The starting design was an 81-residue minibinder modelled against an acyl-CoA thioester hydrolase from Sulfobacillus.

Target sequence: MLIWRTQVRWAECDVAGIIYHAHLFDWFSESRIQWLMAHDLDYYKILRPRGIELLVRHAEAQFFHAMHPGDLVAVDVELTGLSPTRARFTYRVLRDDITQQETSRGMTEHIFVQQGHASRVDRHNPDLFARFQAAYSQSQ

Starting binder: GDALLRALEALLAELSGNGAIPRRDALRVFKKLSLFAQGFLEGDVYEVRVTLDSLSDDDADADEQRFRPSAEVRRRSPSSR

In silico complex, binder last:
């Protein structure tokens, strides 16, 4: 679990002052990158140099409440599924205030790819899979 | 209501032809469907779900992967408003 914080920017909103919801997927992606870095799975320094990618197989977003310029936001990202071939992340977008109102929710499921091919990460990168397993065990 | 649902169905048809789309277009389509939520969330009457699913086997080459986009709009429960 990792809390990634941001503030809704005016440039991210339509003329009515409502965030363009397409930006939430970028928040999901950014929070996932930060999650990886925090768990010694840094995308740029560790995964990419080994030729490892997390290739999206499923993406989902649910939108419950509009957000407006200046709103303080917390994205709670968590690894909620893990196998030798897949990782699943969930995202909860919360108002960063006393209400903690959930404004949106997301999920992405990925396969592990190495050198352009689906890969069993437990077999080919057992040290990295152990880090994923440790993080997954802590989330449950 | 019904007019918003028909607009959503028309957008899905425009973006995907109601079929599979290649990986290179998947994120763009997902983001465009997410923008559609702008019209539904005013007034806290509706909630919106947008989904992107791969239709390909995991061992297929990434460039050959195909996706099915979808979206769902539901009226919120009065007790959750």
């Amino acid at each position: 679990m990792l809390i990634w914080r941001t503030q809704v920017r005016w440039a991210e909103c339509d003329v009515a002052g409502i965030i363009y919801h397409a930006h939430l997927f970028d928040w999901f992606s950014e929070s996932r990158i930060q999650w990886l870095m925090a768990h010694d799975l840094d995308y740029y320094k560790i995964l990419r140099p080994r030729g490892i990618e997390l290739l999206v197989r499923h993406a989902e977003a649910q939108f419950f409440h509009a957000m407006h310029p200046g709103d303080l936001v917390a994205v709670d990202v968590e690894l909620t599924g893990l196998s030798p071939t897949r990782a699943r992340f969930t995202y909860r977008v919360l108002r960063d205030d006393i209400t903690q109102q959930e404004t949106s929710r997301g999920m992405t499921e990925h396969i592990f790819v190495q050198q352009g091919h689906a890969s069993r990460v437990d077999r080919h990168n057992p040290d990295l899979f152990a880090r994923f397993q440790a993080a997954y065990s802590q989330s449950q | 209501g019904d007019a918003l649902l028909r607009a959503l169905e028309a957008l899905l048809a425009e973006l995907s032809g109601n079929g599979a789309i290649p990986r290179r277009d998947a994120l763009r389509v997902f983001k465009k469907l997410s923008l559609f939520a702008q019209g539904f969330l005013e007034g806290d009457v509706y909630e919106v779900r947008v989904t992107l699913d791969s239709l390909s086997d995991d061992d297929a080459d990434a460039d050959e992967q195909r996706f099915r986009p979808s979206a769902e709009v539901r009226r919120r429960s009065p007790s959750s408003r």

The binder's first strand paired with the target strand running from R57 to F63. Its second helix lay alongside, covering target residues that included H21, F25 and F63, while a loop placed the binder's D58 against the target's R57 and R86. All structures and effects on binding described here were computed, not measured.

## Mutant 1: positions 27 and 61

L27→P/D61→H was predicted to bind better. Proline kept leucine's contact with the target's F25, loop residue H61 now grazed the target's G116, and the binder's A62 settled against the target's L55. That extra packing may have helped, though neither substitution was tested alone. Both were carried forward.

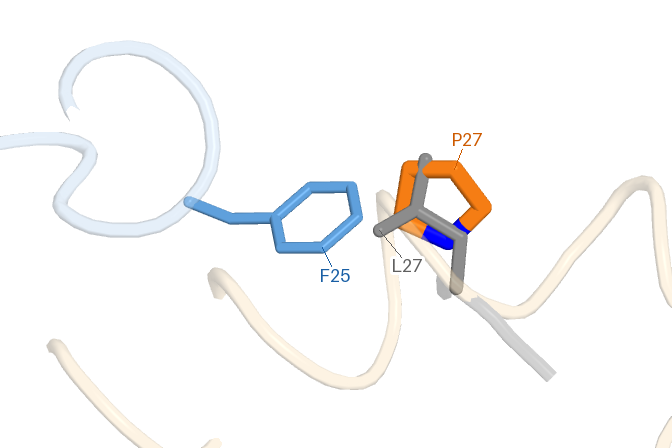
L27→P beside the target's F25, with the old side chain gray, the new one orange and target residues blue. Only one of the repeated predictions is pictured each time, with dashes for its possible hydrogen bonds; some don't hold up in repeat predictions, and the text doesn't count them.

## Mutant 2: positions 46, 48 and 58

Y46→I/V48→I/D58→I had much lower predicted affinity than the best design so far. Position 46 remained marginal, and I48 kept its strand pairing but stopped packing against the target's F63. Isoleucine at 58 could not replace aspartate's salt bridges to the target's R57 and R86, a plausible part of the cost.

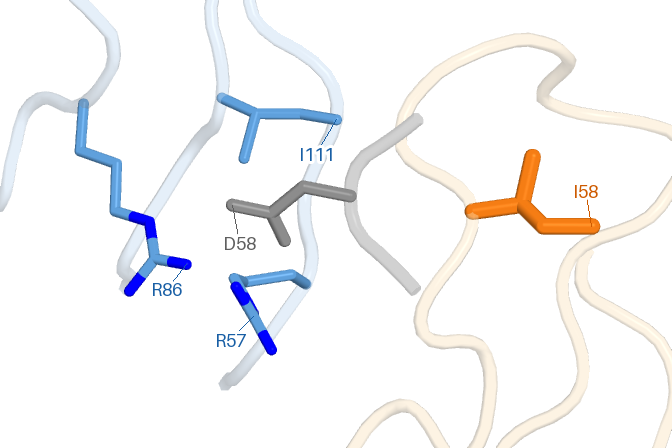
D58→I with the target's R57, R86 and I111.

## Mutant 3: positions 30, 34 and 44

F30→Q/S34→W/D44→N was expected to be a far weaker binder. In the helix, F30 had spanned the target's F25, A59, E60 and A61, whereas glutamine reached only F25. W34 touched more of the target than serine had, and N44 kept the hydrogen bond to the target's H65. Losing the aromatic ring or accommodating the bulky tryptophan could each have hurt.

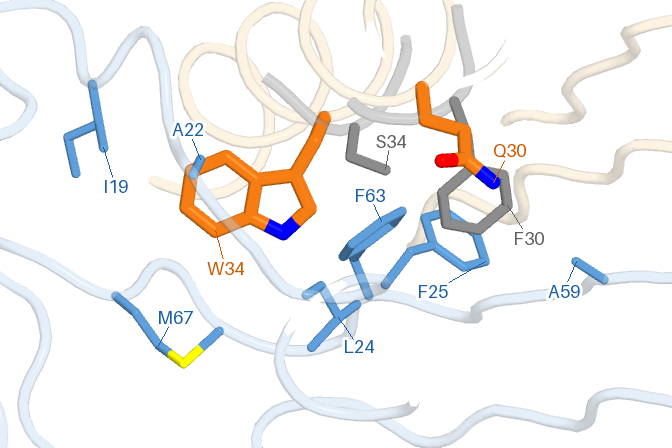
S34→W and F30→Q near the target's A22, F25, A59 and F63.

## Mutant 4: positions 65 and 67

Q65→N/F67→L left predicted affinity about the same. The shorter N65 let go of the target's L55 and V56, while L67 packed against its R57. The binder's D58 lost its salt bridges, but neighboring D57 formed one with the target's R57, perhaps compensating. Neither substitution was kept.

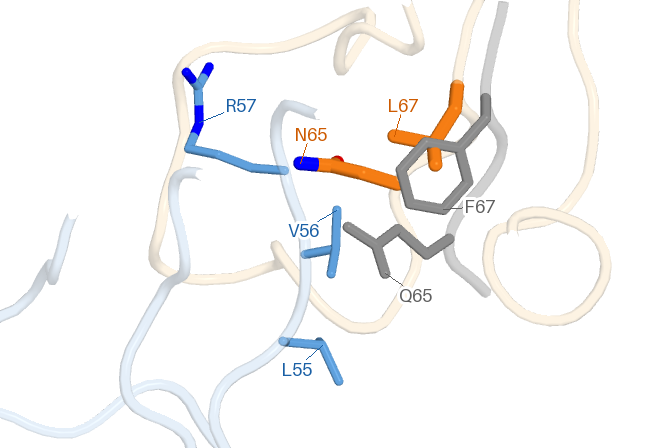
F67→L and Q65→N by the target's L55, V56 and R57.

## Mutant 5: positions 39 and 61

With G39→R/H61→P, predicted affinity was higher. Neither new residue made steady contact with the target, although the binder's Q65 shifted from the target's V56 backbone to its R57. Arginine suits a helix better than glycine, and proline stiffens a loop, so the benefit may have been indirect. This became the best design so far.

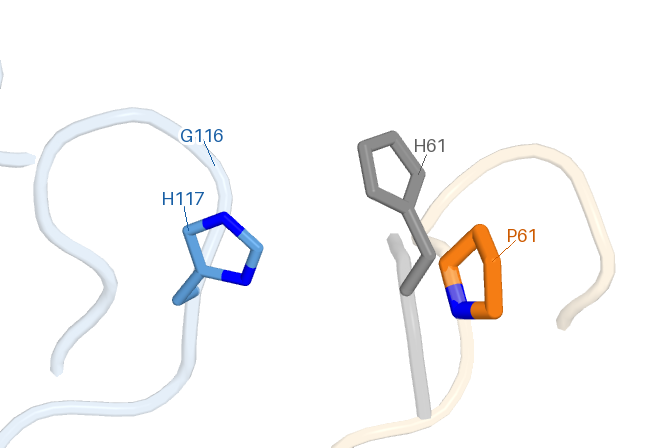
H61→P near the target's G116 and H117.

## Mutant 6: positions 23, 58 and 67

R23→K/D58→R/F67→L was predicted to bind much worse. K23 still rested on the target's L55, and L67 only brushed its V56 and R57. At 58, the salt bridges gave way to a positive charge close to the target's R86, making repulsion a likely contributor.

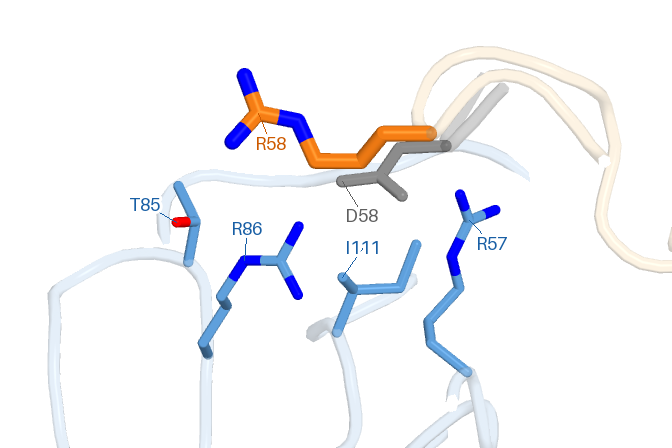
D58→R among the target's R57, T85, R86 and I111.

## Mutant 7: positions 28 and 52

R28→D/L52→M made little difference to predicted binding and was not kept. Helix position 28 had no lasting target contact with either charge. M52 paired with the target's A59 through its backbone, just as leucine had.

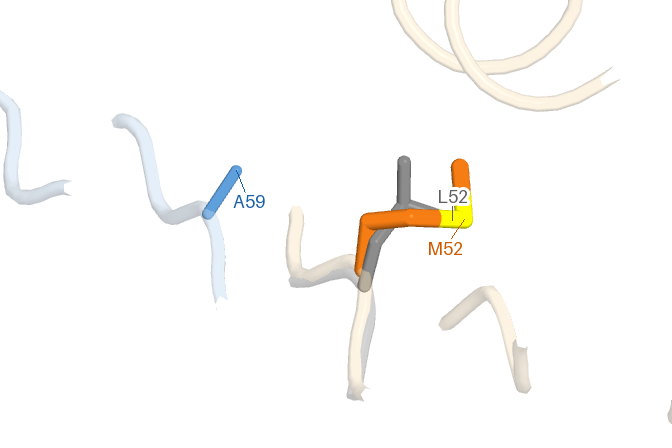
L52→M opposite the target's A59.

## Mutant 8: positions 47 and 52

Predicted affinity was far lower for E47→Y/L52→K, and the mutant could not be placed reliably on the target. Previously, E47 had lain against the target's F64 and L52 had paired with its A59. Both belonged to the pairing strand, but without a trustworthy structure the cause remained unclear.

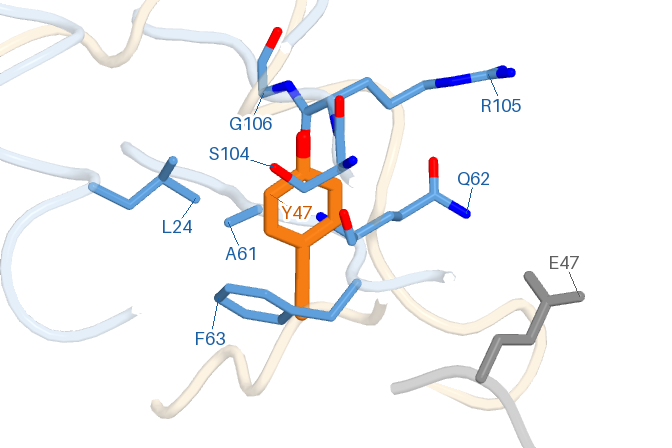
E47→Y, laid onto the earlier design's pose, near the target's A61, Q62 and F63.

## Mutant 9: positions 42 and 49

E42→D/R49→T was predicted to bind about as well as the best design so far, which stayed in place. D42 lost the hydrogen bond to the target's H68. Threonine, a good strand residue, packed against the target's E60 and Q62 in place of arginine's salt bridge and hydrogen bond. These polar contacts appeared dispensable.

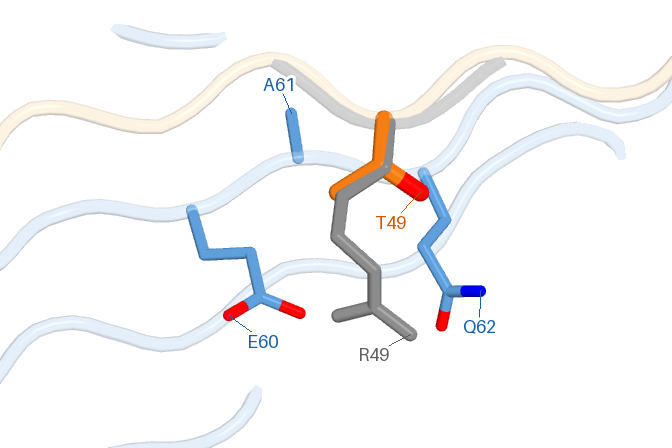
R49→T across from the target's E60, A61 and Q62.

## Mutant 10: positions 38, 41 and 42

Q38→M/L41→F/E42→P was expected to be a weaker binder. M38 moved from the target's I19 to its A22 and F63. F41 lost leucine's packing along the target's F63 to A66, and P42 lost the bond to H68. With the binder's D44 also releasing the target's H65, the end of the helix and the following loop seemed to fit less well.

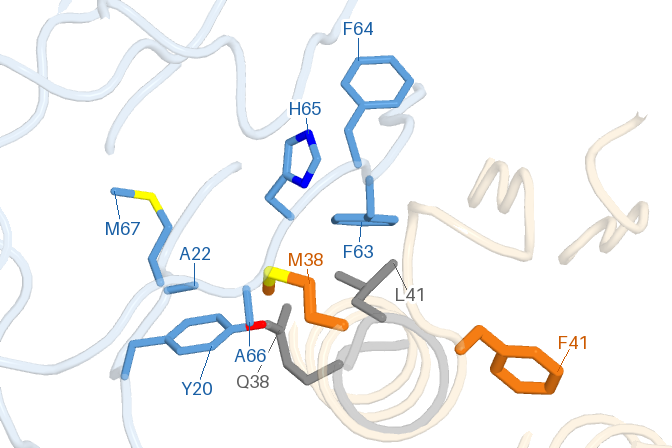
Q38→M and L41→F near the target's A22 and F63 to M67.

## Mutant 11: positions 41 and 49

For L41→V/R49→T, predicted affinity was essentially unchanged. Valine preserved leucine's packing from the target's F63 to A66, suggesting that a smaller aliphatic side chain sufficed. T49 again gave up the salt bridge to the target's E60 without evident cost. Neither was carried forward.

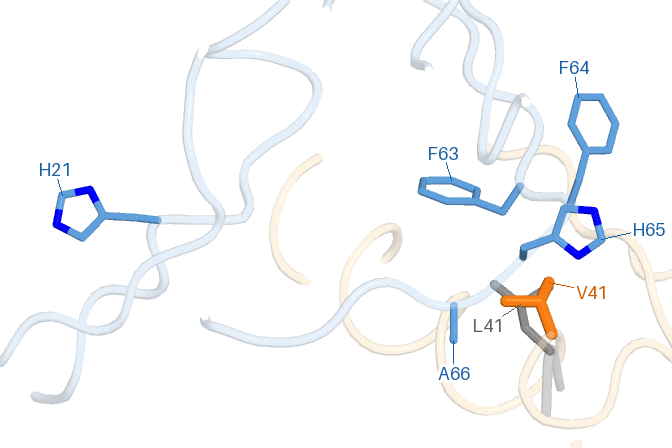
L41→V with the target's H21 and F63 to A66.

## Mutant 12: positions 49 and 58

R49→Y/D58→G was predicted to bind far worse. Y49 retained only packing on the target's Q62, and G58 had no side chain to offer its R57 and R86. Since R49's salt bridge had twice seemed expendable, losing the aspartate was the likelier cause, though tyrosine could have contributed.

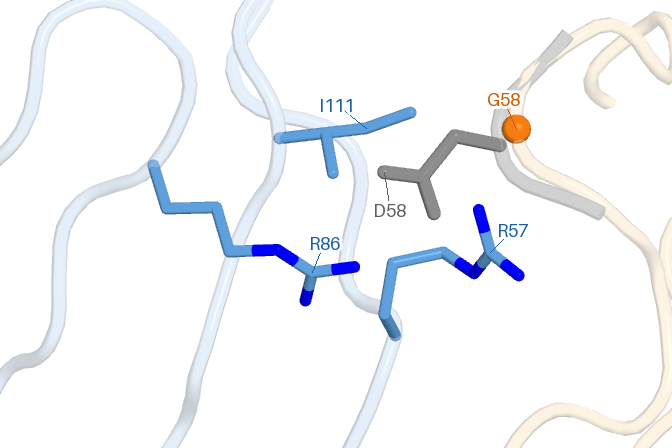
D58→G beside the target's R57, R86 and I111.

## Mutant 13: positions 23, 35 and 50

R23→F/L35→I/V50→F had lower predicted affinity. F23 stayed on the target's L55, and I35 lost an already faint contact. F50 kept its backbone pairing but no longer packed on the target's F63, while the binder's F30 slipped off the target's A59 and E60. A larger residue at 50 may have disturbed how helix and strand sat together.

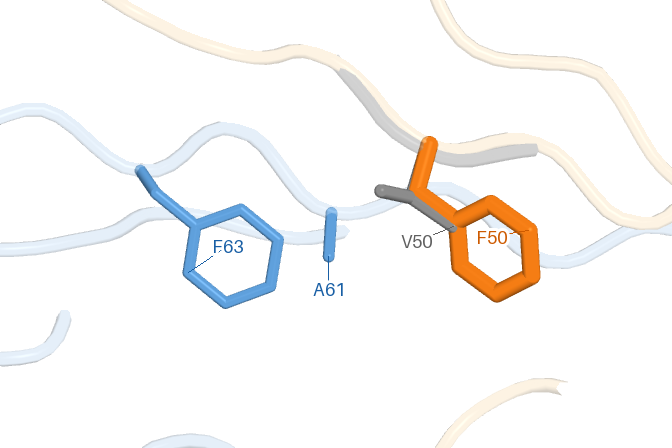
V50→F by the target's A61 and F63.

## Mutant 14: positions 27, 51 and 62

P27→I/T51→R/A62→V was expected to be a stronger binder. I27 kept the contact with the target's F25 and removed a proline from the helix. R51 formed a salt bridge with the target's E60, which threonine had hardly reached. V62 extended alanine's packing on the target's L55 to V113 and G116. Any of these could have helped, and all entered the best design so far.

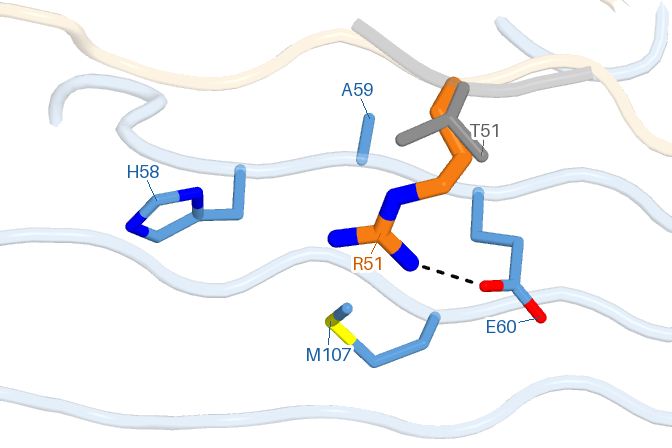
T51→R with the target's H58, A59, E60 and M107.

## Mutant 15: positions 38, 57 and 62

Predicted affinity was lower with Q38→S/D57→E/V62→A. S38 traded the target's Y20 for H21, and position 57 remained peripheral. Alanine at 62 gave up the target's V113 and G116 and scarcely reached L55. That fitted a useful role for valine, without isolating it.

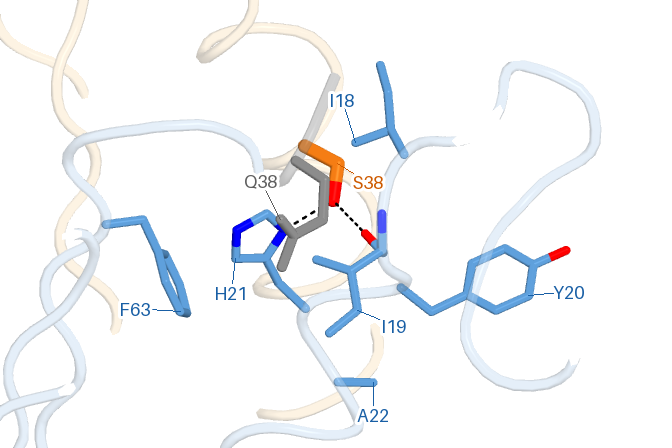
Q38→S near the target's I18 to A22 and F63.

## Mutant 16: positions 75 and 76

R75→P/R76→L was predicted to bind worse. Position 75 made no steady target contact either way, but proline may have distorted the second strand. L76 packed on the target's F64 in place of arginine's hydrogen bond to that residue's backbone, and the binder's E42 lost its bond to the target's H68. Neither substitution was kept.

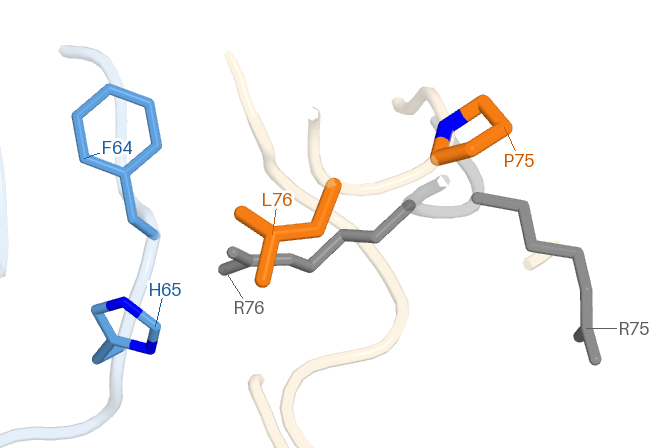
R76→L and R75→P near the target's F64 and H65.

## The resulting design

Mutant 14 was the best overall, differing from the start by L27→I/G39→R/T51→R/D61→P/A62→V. Its predicted affinity was much higher than the starting design's, and its interface was modelled with confidence.

Final binder: GDALLRALEALLAELSGNGAIPRRDAIRVFKKLSLFAQRFLEGDVYEVRVRLDSLSDDDAPVDEQRFRPSAEVRRRSPSSR

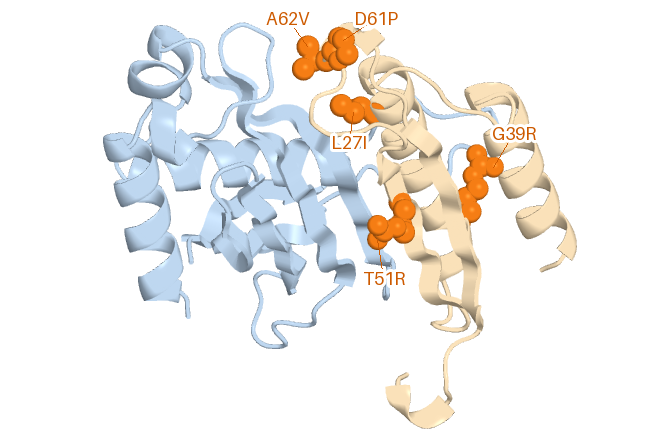
The final complex, with the target pale blue, the binder pale orange and side chains that differ from the start as orange spheres.

## What this target wants

The predictions favor a binder strand that pairs with the target's R57, A59, A61 and F63 through binder positions 54, 52, 50 and 48. Around it, they favor fitted hydrophobic packing: aromatic F30 between the target's F25 and strand, valines at 48 and 50 and leucine or valine at 41 against the target's F63, and valine at 62 against its L55 and V113.

They also favor an acidic residue at binder position 58, facing the target's R57 and R86. Every mutant that replaced this aspartate was predicted to bind far worse. R51 opposite the target's E60 and R76 at its F64 backbone belonged to the preferred arrangement, while position 49 tolerated threonine and 52 tolerated methionine.

The predictions argue against a positive or uncharged residue at 58, bulky aromatics at 34, 41 or 50, and pairing tyrosine at 47 with lysine at 52. Because every mutant combined substitutions, these preferences for individual positions remain inferences.